The starting design is an 86-residue minibinder set against the bacterial protein ATPase P.

Target sequence: MICIDIPGREELRIDRLALDFNGTIAADGVLAEGVAERIALLSDLVDVIVLTADTYGSASAACEGLPLRLLTFPSDSAGLSKEEIVRSLGGGVCCVGNGYNDIGMFDLAALRIAVLGEEGTCAALLGHADVLVPGPCEALDLLLRPSRLRATLRA

Starting binder: QRRLSASEIVAEISEVRQRVLRRNGKPEDAIRIVAVEETPEPLRIALYLLDKNGEPVFEEAEFDIEEDFDEALSSLEEILDRLLKQ

Predicted starting complex, target first:
Amino acid sequence: MICIDIPGREELRIDRLALDFNGTIAADGVLAEGVAERIALLSDLVDVIVLTADTYGSASAACEGLPLRLLTFPSDSAGLSKEEIVRSLGGGVCCVGNGYNDIGMFDLAALRIAVLGEEGTCAALLGHADVLVPGPCEALDLLLRPSRLRATLRA
Amino acid sequence: QRRLSASEIVAEISEVRQRVLRRNGKPEDAIRIVAVEETPEPLRIALYLLDKNGEPVFEEAEFDIEEDFDEALSSLEEILDRLLKQ
């Protein structure tokens, strides 16, 4: 569990990290450089869950051997599946995403990080996010270096 | 023989679900597939299904895909048929 005291907000208690795959931590089915290393570090602190439709099988290959859970949902129900998964996880969930179909799970999350990804970022998602970051490593670093998150969110 | 990917498994389970719902005259939301997860040791599929009320229908059903996936799909189809006839 990661606990973050942010002046002007209730203390954040993060038990789980829910990561969208394509467009968030990966581009064209390949994990962004530095993401696997950060997932390994974060897995000692929180449960790491990767959410994917895995249309081309690339998420399974990219995540092989990493200390995470890979949950695969039907591609035609992505938004609803992500929302139901986050609802079922319990505890404080940090969600990281870039897409329109991430809005539902963001609305359930304790911390909501939008990534400005290479494949684009849904503008509507920004109204549901706590923080926008330029890349997936920066998203994960907010949890590994919580002083950055505190400085960004404090009143 | 190549093992099916998680997305291929989801697709096969989705086809079973659609067939059973159609055969029993049930709406699409009578059974919803949330996700599948491959579980290690032994290699199994955990299946997360919900009904229209968000109640588990076939929660964490494990299928041993190392033996015969076609038999696992047939068993799933039979189970779903019985559940929907209630």
């Amino acid at each position: 569990m990661i606990c973050i005291d942010i002046p002007g907000r209730e203390e954040l208690r993060i038990d789980r990290l829910a990561l969208d795959f394509n467009g968030t931590i990966a581009a064209d089915g390949v994990l962004a450089e530095g993401v696997a290393e950060r997932i390994a570090l974060l897995s000692d602190l929180v449960d790491v869950i990767v959410l994917t439709a895995d249309t081309y099988g690339s998420a399974s290959a990219a995540c092989e051997g990493l200390p995470l859970r890979l949950l695969t949902f039907p591609s035609d129900s992505a938004g609803l599946s992500k929302e139901e998964i986050v609802r079922s996880l319990g505890g404080g969930v940090c969600c990281v995403g870039n897409g329109y179909n991430d809005i539902g799970m963001f609305d359930l999350a304790a911390l909501r990080i939008a990534v400005l990804g290479e494949e684009g970022t849904c503008a509507a998602l920004l109204g549901h996010a706590d923080v926008l970051v330029p890349g997936p490593c920066e998203a994960l670093d907010l949890l590994l270096r919580p002083s950055r998150l505190r400085a960004t969110l404090r009143a | 023989q190549r093992r099916l990917s998680a997305s291929e498994i989801v697709a096969e389970i989705s086809e079973v679900r659609q067939r059973v719902l159609r055969r029993n005259g049930k709406p699409e939301d009578a059974i919803r597939i949330v996700a599948v997860e491959e579980t290690p040791e032994p290699l199994r599929i955990a299946l997360y299904l919900l009904d229209k009320n968000g109640e588990p229908v076939f929660e964490e059903a494990e299928f041993d895909i190392e033996e015969d996936f076609d038999e696992a799909l047939s068993s799933l189809e039979e189970i779903l048929d019985r559940l929907l006839k209630q």

The binder's first strand runs alongside a target strand, with binder V36 pairing backbone to backbone with target T72. Nearby, binder A35 rests against target L71 and I85, and binder E37 forms a salt bridge with target R69. The binder's first helix reaches target D54, T72 and P74.

All structures and binding effects here are computed from modelled interfaces, not measured. Each mutant is built on the running best and compared with it.

## Mutant 1

Problem: Is the A35F, E67D mutant worth synthesizing for tighter binding?

Solution: Yes, a large gain is predicted. Binder F35 meets target L71 and I85 as alanine did, and its ring plausibly fills this hydrophobic patch better. Loop position 67 stays off the target. Binder S5 gains contact with target G57 and binder A6 with target D54, while binder V34 leaves target E84. Neither substitution is tested alone, and both carry forward.

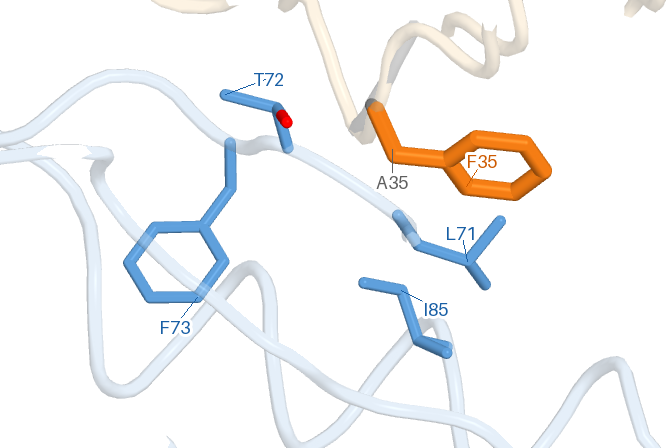
A35F near target L71, T72, F73 and I85, with the old side chain gray, the new one orange and target residues blue. Throughout, dashed lines are the polar contacts of just the one model drawn; the text counts only contacts that most of the models share.

## Mutant 2

Problem: Do I33P, F58Y and E71D damage the interface?

Solution: Yes, predicted binding suffers badly, and the mutant cannot be placed reliably. Binder I33 had touched target P74, binder F58 grazed target S88, and binder E71 had no lasting contact. Proline lacks a backbone NH and may distort the first strand, though the substitutions are not separated.

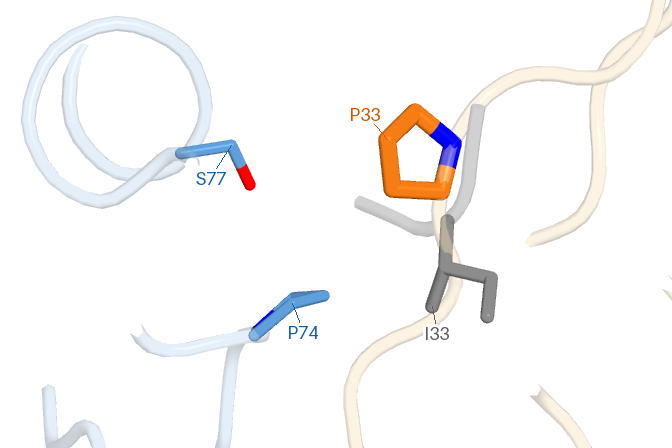
I33P laid onto the earlier pose, near target P74 and S77.

## Mutant 3

Problem: Will A6V with E38D let the binder engage more strongly?

Solution: No, far less strongly in the prediction, with no dependable pose. Binder A6 had nestled against target D54 and T72, and binder E38 hydrogen-bonded to target S60. Valine may crowd the helix contact, or the shorter aspartate may fall short.

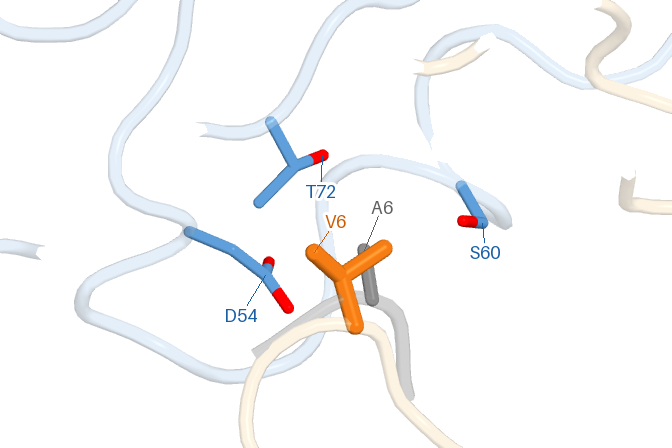
A6V laid onto the earlier pose, near target D54, S60 and T72.

## Mutant 4

Problem: What would you anticipate from I33P with P56R?

Solution: A steep predicted decline, and again no trustworthy placement. Binder P56, in the third strand, had no stable target contact. Both mutants carrying I33P lose their pose, which casts suspicion on proline opposite target P74.

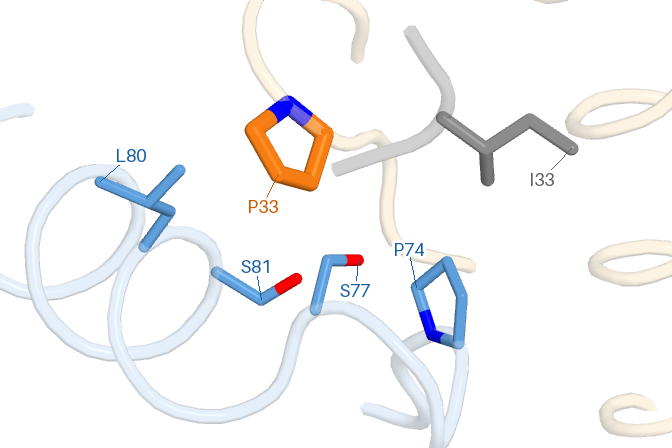
I33P near target P74, S77, L80 and S81.

## Mutant 5

Problem: Does I33V leave affinity intact?

Solution: No, computed affinity drops sharply. Valine still touches target P74, and binder V34 gains target I85, but binder S5 and A6 let go of target G57 and D54. Isoleucine's extra carbon may help seat the binder so that its helix reaches that loop.

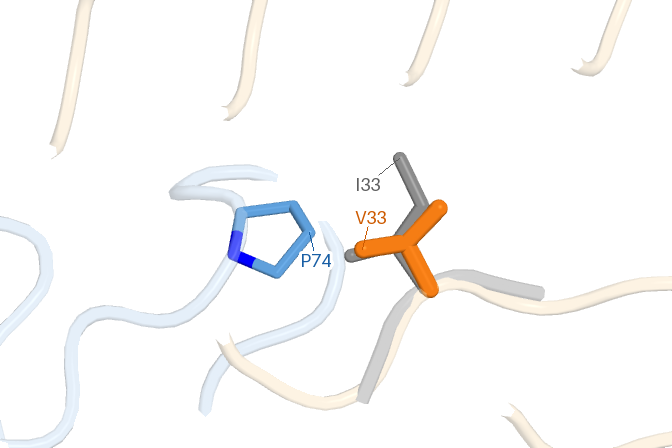
I33V beside target P74.

## Mutant 6

Problem: After E60S, does the binder attach better?

Solution: No, it is predicted to attach much less well. Neither side chain at this third-strand position holds the target, so direct contacts do not explain the result. Elsewhere, binder V34 regains target E84, while binder S5 and A6 lose target G57 and D54.

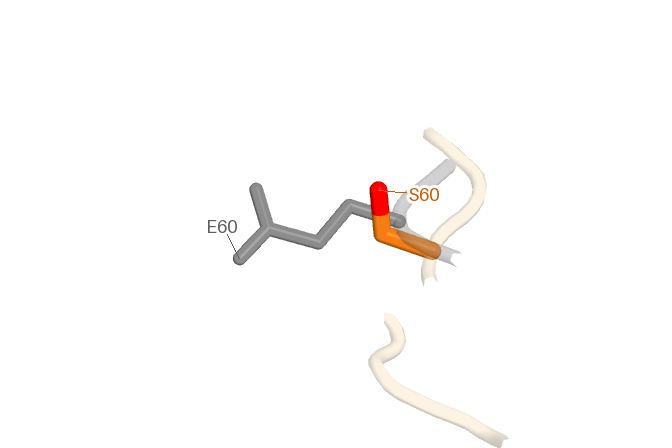
E60S, with no target residue close enough to draw.

## Mutant 7

Problem: Is a mutant with E28P, P56R and F58Y worth making?

Solution: No, it is expected to bind far worse. Binder loop position 28 stays clear of the target. Binder R56 forms a salt bridge with target E84 but approaches the positive target R87, and binder Y58 settles against target S88. The pose shifts, and binder S5 and A6 lose target G57 and D54, possibly outweighing the new contacts.

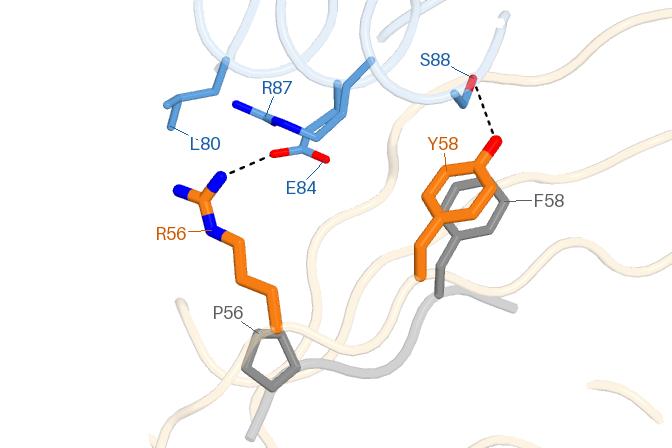
P56R and F58Y near target L80, E84, R87 and S88.

## Mutant 8

Problem: Do E41D, P42N and F58Y harm the interface?

Solution: No, they are predicted to benefit binding. Binder positions 41 and 42, at the entry to the second strand, make no persistent target contact before or after. Binder Y58 only brushes target S88, as phenylalanine did. The contacts leave the gain unexplained, and all three substitutions join the running best.

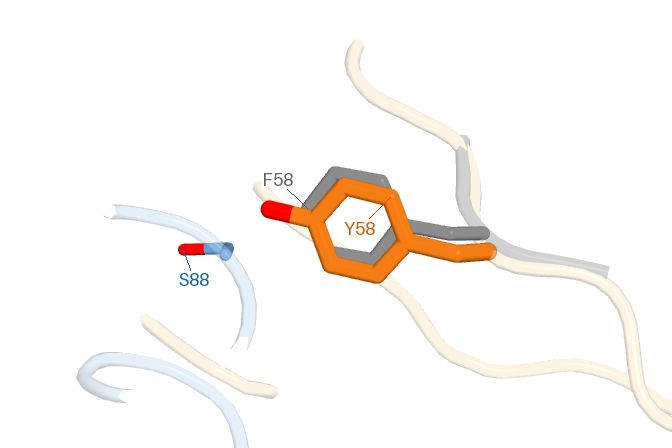
F58Y beside target S88.

## Mutant 9

Problem: Will V34Q, V36M and R44H strengthen the binder's hold?

Solution: No, the modelled hold is far weaker and the pose uncertain. Binder V34 and V36 had made backbone hydrogen bonds to target S81 and T72. Valine favors strands, so replacing both may unsettle this edge. Any relief from removing binder R44's positive charge near target R69 is hidden.

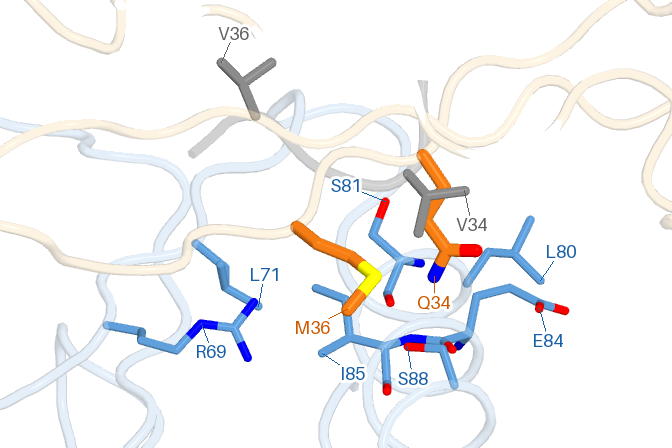
V34Q and V36M laid onto the earlier pose, near target R69, L71, S81, E84 and I85.

## Mutant 10

Problem: What outcome would you expect from S7N with E37Q?

Solution: A predicted decline. Binder N7 keeps the hydrogen bonds to target D54 that involve backbone, but loses serine's bond to the aspartate side chain. Binder Q37 still lies against target R69 and L71, but without a charge it cannot form the salt bridge. Either loss could be responsible.

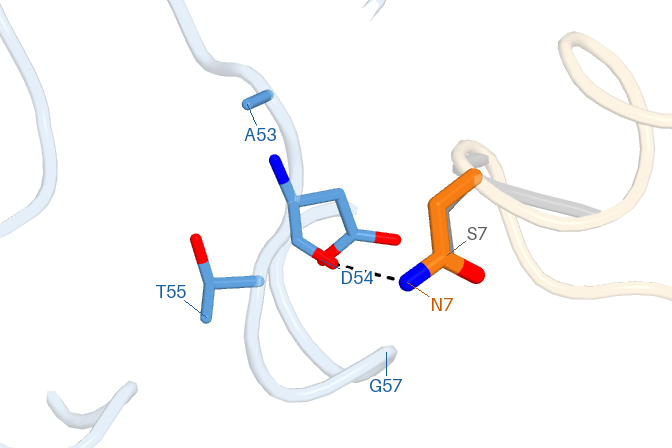
S7N near target A53, D54, T55 and G57.

## Mutant 11

Problem: Does P56R alone preserve affinity?

Solution: No, predicted affinity drops. Where proline made no steady contact, arginine pairs with target E84 while sitting near the like-charged target R87. Binder Y58 gains target S88, but binder S5 leaves target G57, and binder A6 and S7 lose backbone hydrogen bonds to target D54. The salt bridge apparently brings no net benefit.

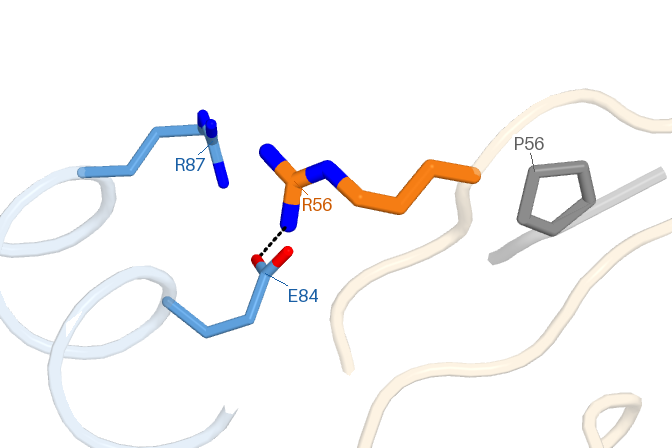
P56R near target E84 and R87.

## Mutant 12

Problem: With S5H and F35Y, does the binder attach better than before?

Solution: No, its computed attachment is much poorer. Binder H5 keeps contact with target G57, hydrogen-bonds to its backbone and reaches target Y56, yet binder A6 and S7 lose hydrogen bonds to target D54. Binder Y35 still meets target L71 and I85, where a hydroxyl may be unwelcome. Either substitution could be the cause.

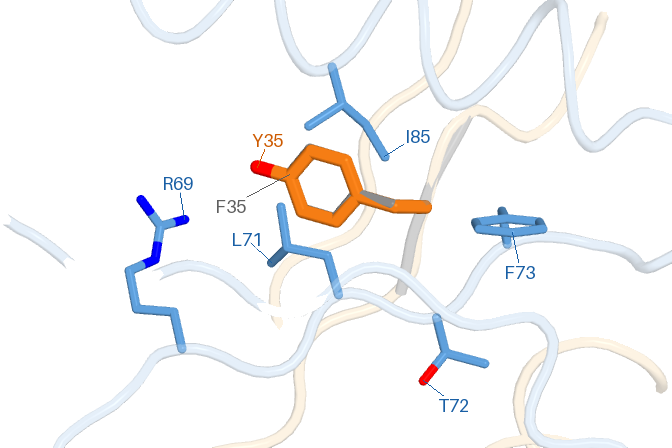
F35Y near target R69, L71, T72, F73 and I85.

## Mutant 13

Problem: Is the V34A, L49A, P56R mutant a good candidate for tighter binding?

Solution: No, it is predicted to bind much worse. Binder V34 had bonded to target S81 and leaned on target E84, whereas alanine only skims its neighbors. Binder L49 does not engage the target, so shrinking it may affect the fold. Binder R56 and Y58 both bond to target E84, but binder S5 and A6 lose target G57 and D54.

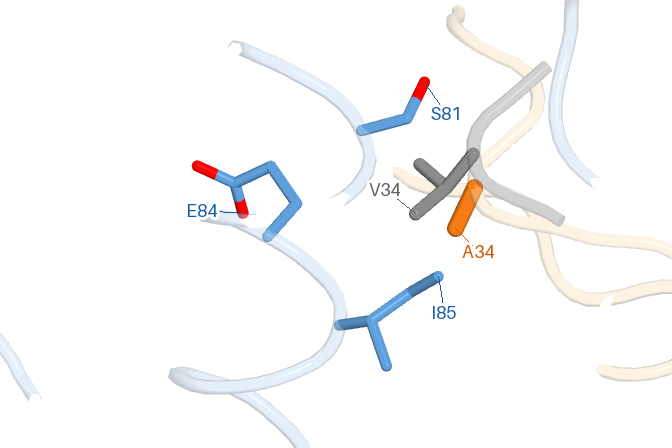
V34A near target S81, E84 and I85.

## Mutant 14

Problem: Do S5H and S7R damage the interface?

Solution: Yes, modelled binding suffers severely. Binder H5 loses serine's contact with target G57. Binder R7 lies against target D54 and Y56 without serine's hydrogen bonds, and binder A6 also loses target D54. Although its charge complements aspartate, arginine seems too long for this close approach.

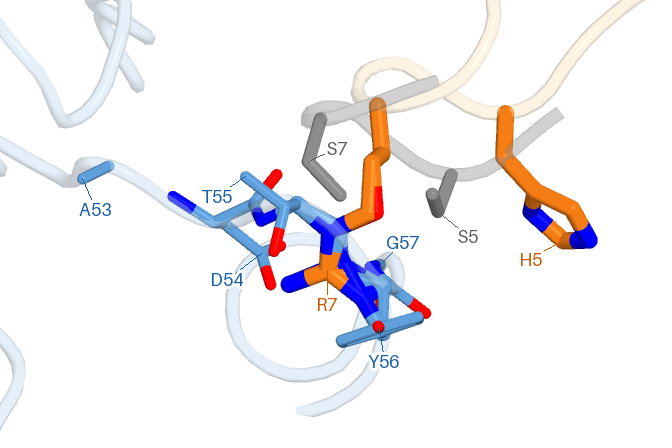
S7R and S5H near target A53, D54, T55, Y56 and G57.

## Mutant 15

Problem: Will Y48I let the binder engage the target more strongly?

Solution: Yes, more strongly by prediction. Both side chains at this second-strand position merely graze target E84, but binder Y58 now rests against target S88. Isoleucine suits strands and may help the sheet settle against the target helix. Y48I enters the running best.

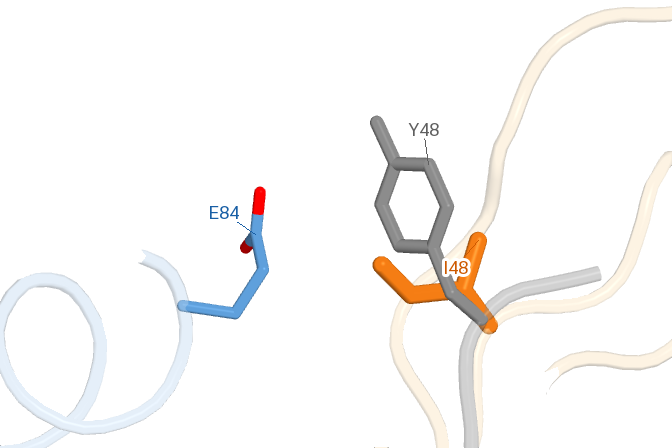
Y48I beside target E84.

## Mutant 16

Problem: If you tried I9V with P56R, what would you anticipate?

Solution: Essentially no change in predicted binding. Binder position 9, in the first helix, stays off the target. Binder R56 again pairs with target E84 near target R87, and attraction and repulsion may offset each other. This time the target D54 contacts survive, but the running best stands.

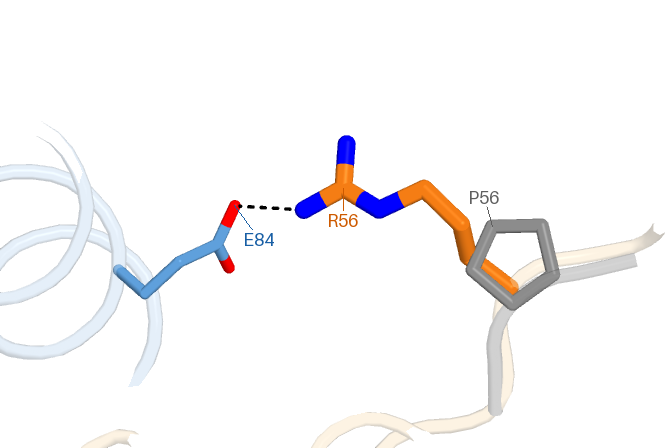
P56R beside target E84.

## Mutant 17

Problem: Do A6L and Y58F leave affinity intact?

Solution: No, expected affinity falls steeply. Binder L6 keeps target T72 but loses alanine's hold on target D54, while binder S7 loses hydrogen bonds there and binder S5 leaves target G57. Binder F58 touches target S88 as tyrosine did. Together with the A6V mutant, this suggests little room at position 6, though neither substitution is isolated.

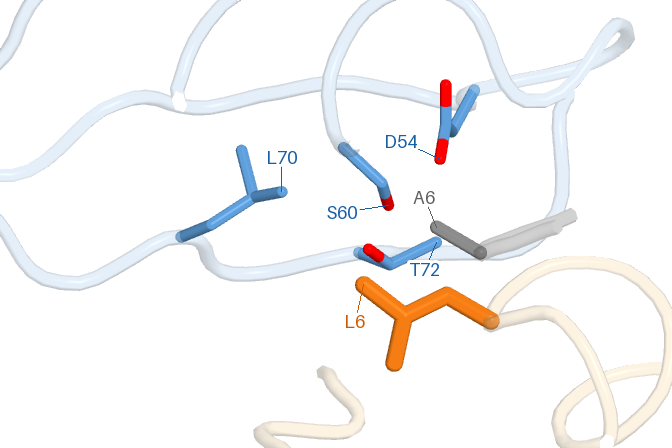
A6L near target D54, S60, L70 and T72.

## The resulting design

The overall best is mutant 15, which carries A35F, E41D, P42N, Y48I, F58Y and E67D. It is predicted to bind far better than the start, with a confidently modelled interface.

Final binder: QRRLSASEIVAEISEVRQRVLRRNGKPEDAIRIVFVEETPDNLRIALILLDKNGEPVYEEAEFDIEDDFDEALSSLEEILDRLLKQ

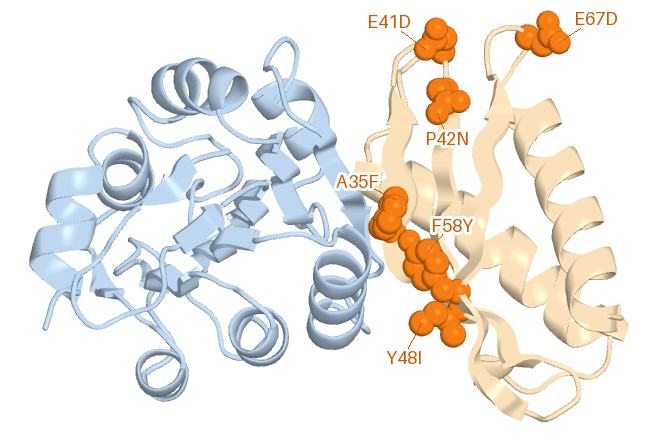
The final complex, with the target pale blue, the binder pale orange and side chains that differ from the start as orange spheres.

## What the target wants

The predictions favor a binder anchored along its first strand and at the start of its first helix. In the strand, they favor isoleucine at 33 against target P74, valines at 34 and 36 with backbone bonds to target S81 and T72, phenylalanine at 35 over target L71 and I85, and glutamate at 37 for target R69.

At the helix, they favor small side chains: binder S5 by target G57, with binder A6 and S7 hydrogen-bonding to target D54. Binder V10 adds contact with target T72 and P74. At the periphery, the preferred design has I48, Y58 against target S88, and R3 paired with target E64. Only positions 33, 48, 56 and 60 are tested alone, so other preferences are tentative.

The predictions argue against bulk at binder positions 5 to 7, proline or valine at 33, and serine at 60, while arginine at 56 brings no gain. Many declines coincide with a loosened hold on target D54, even when new contacts appear elsewhere.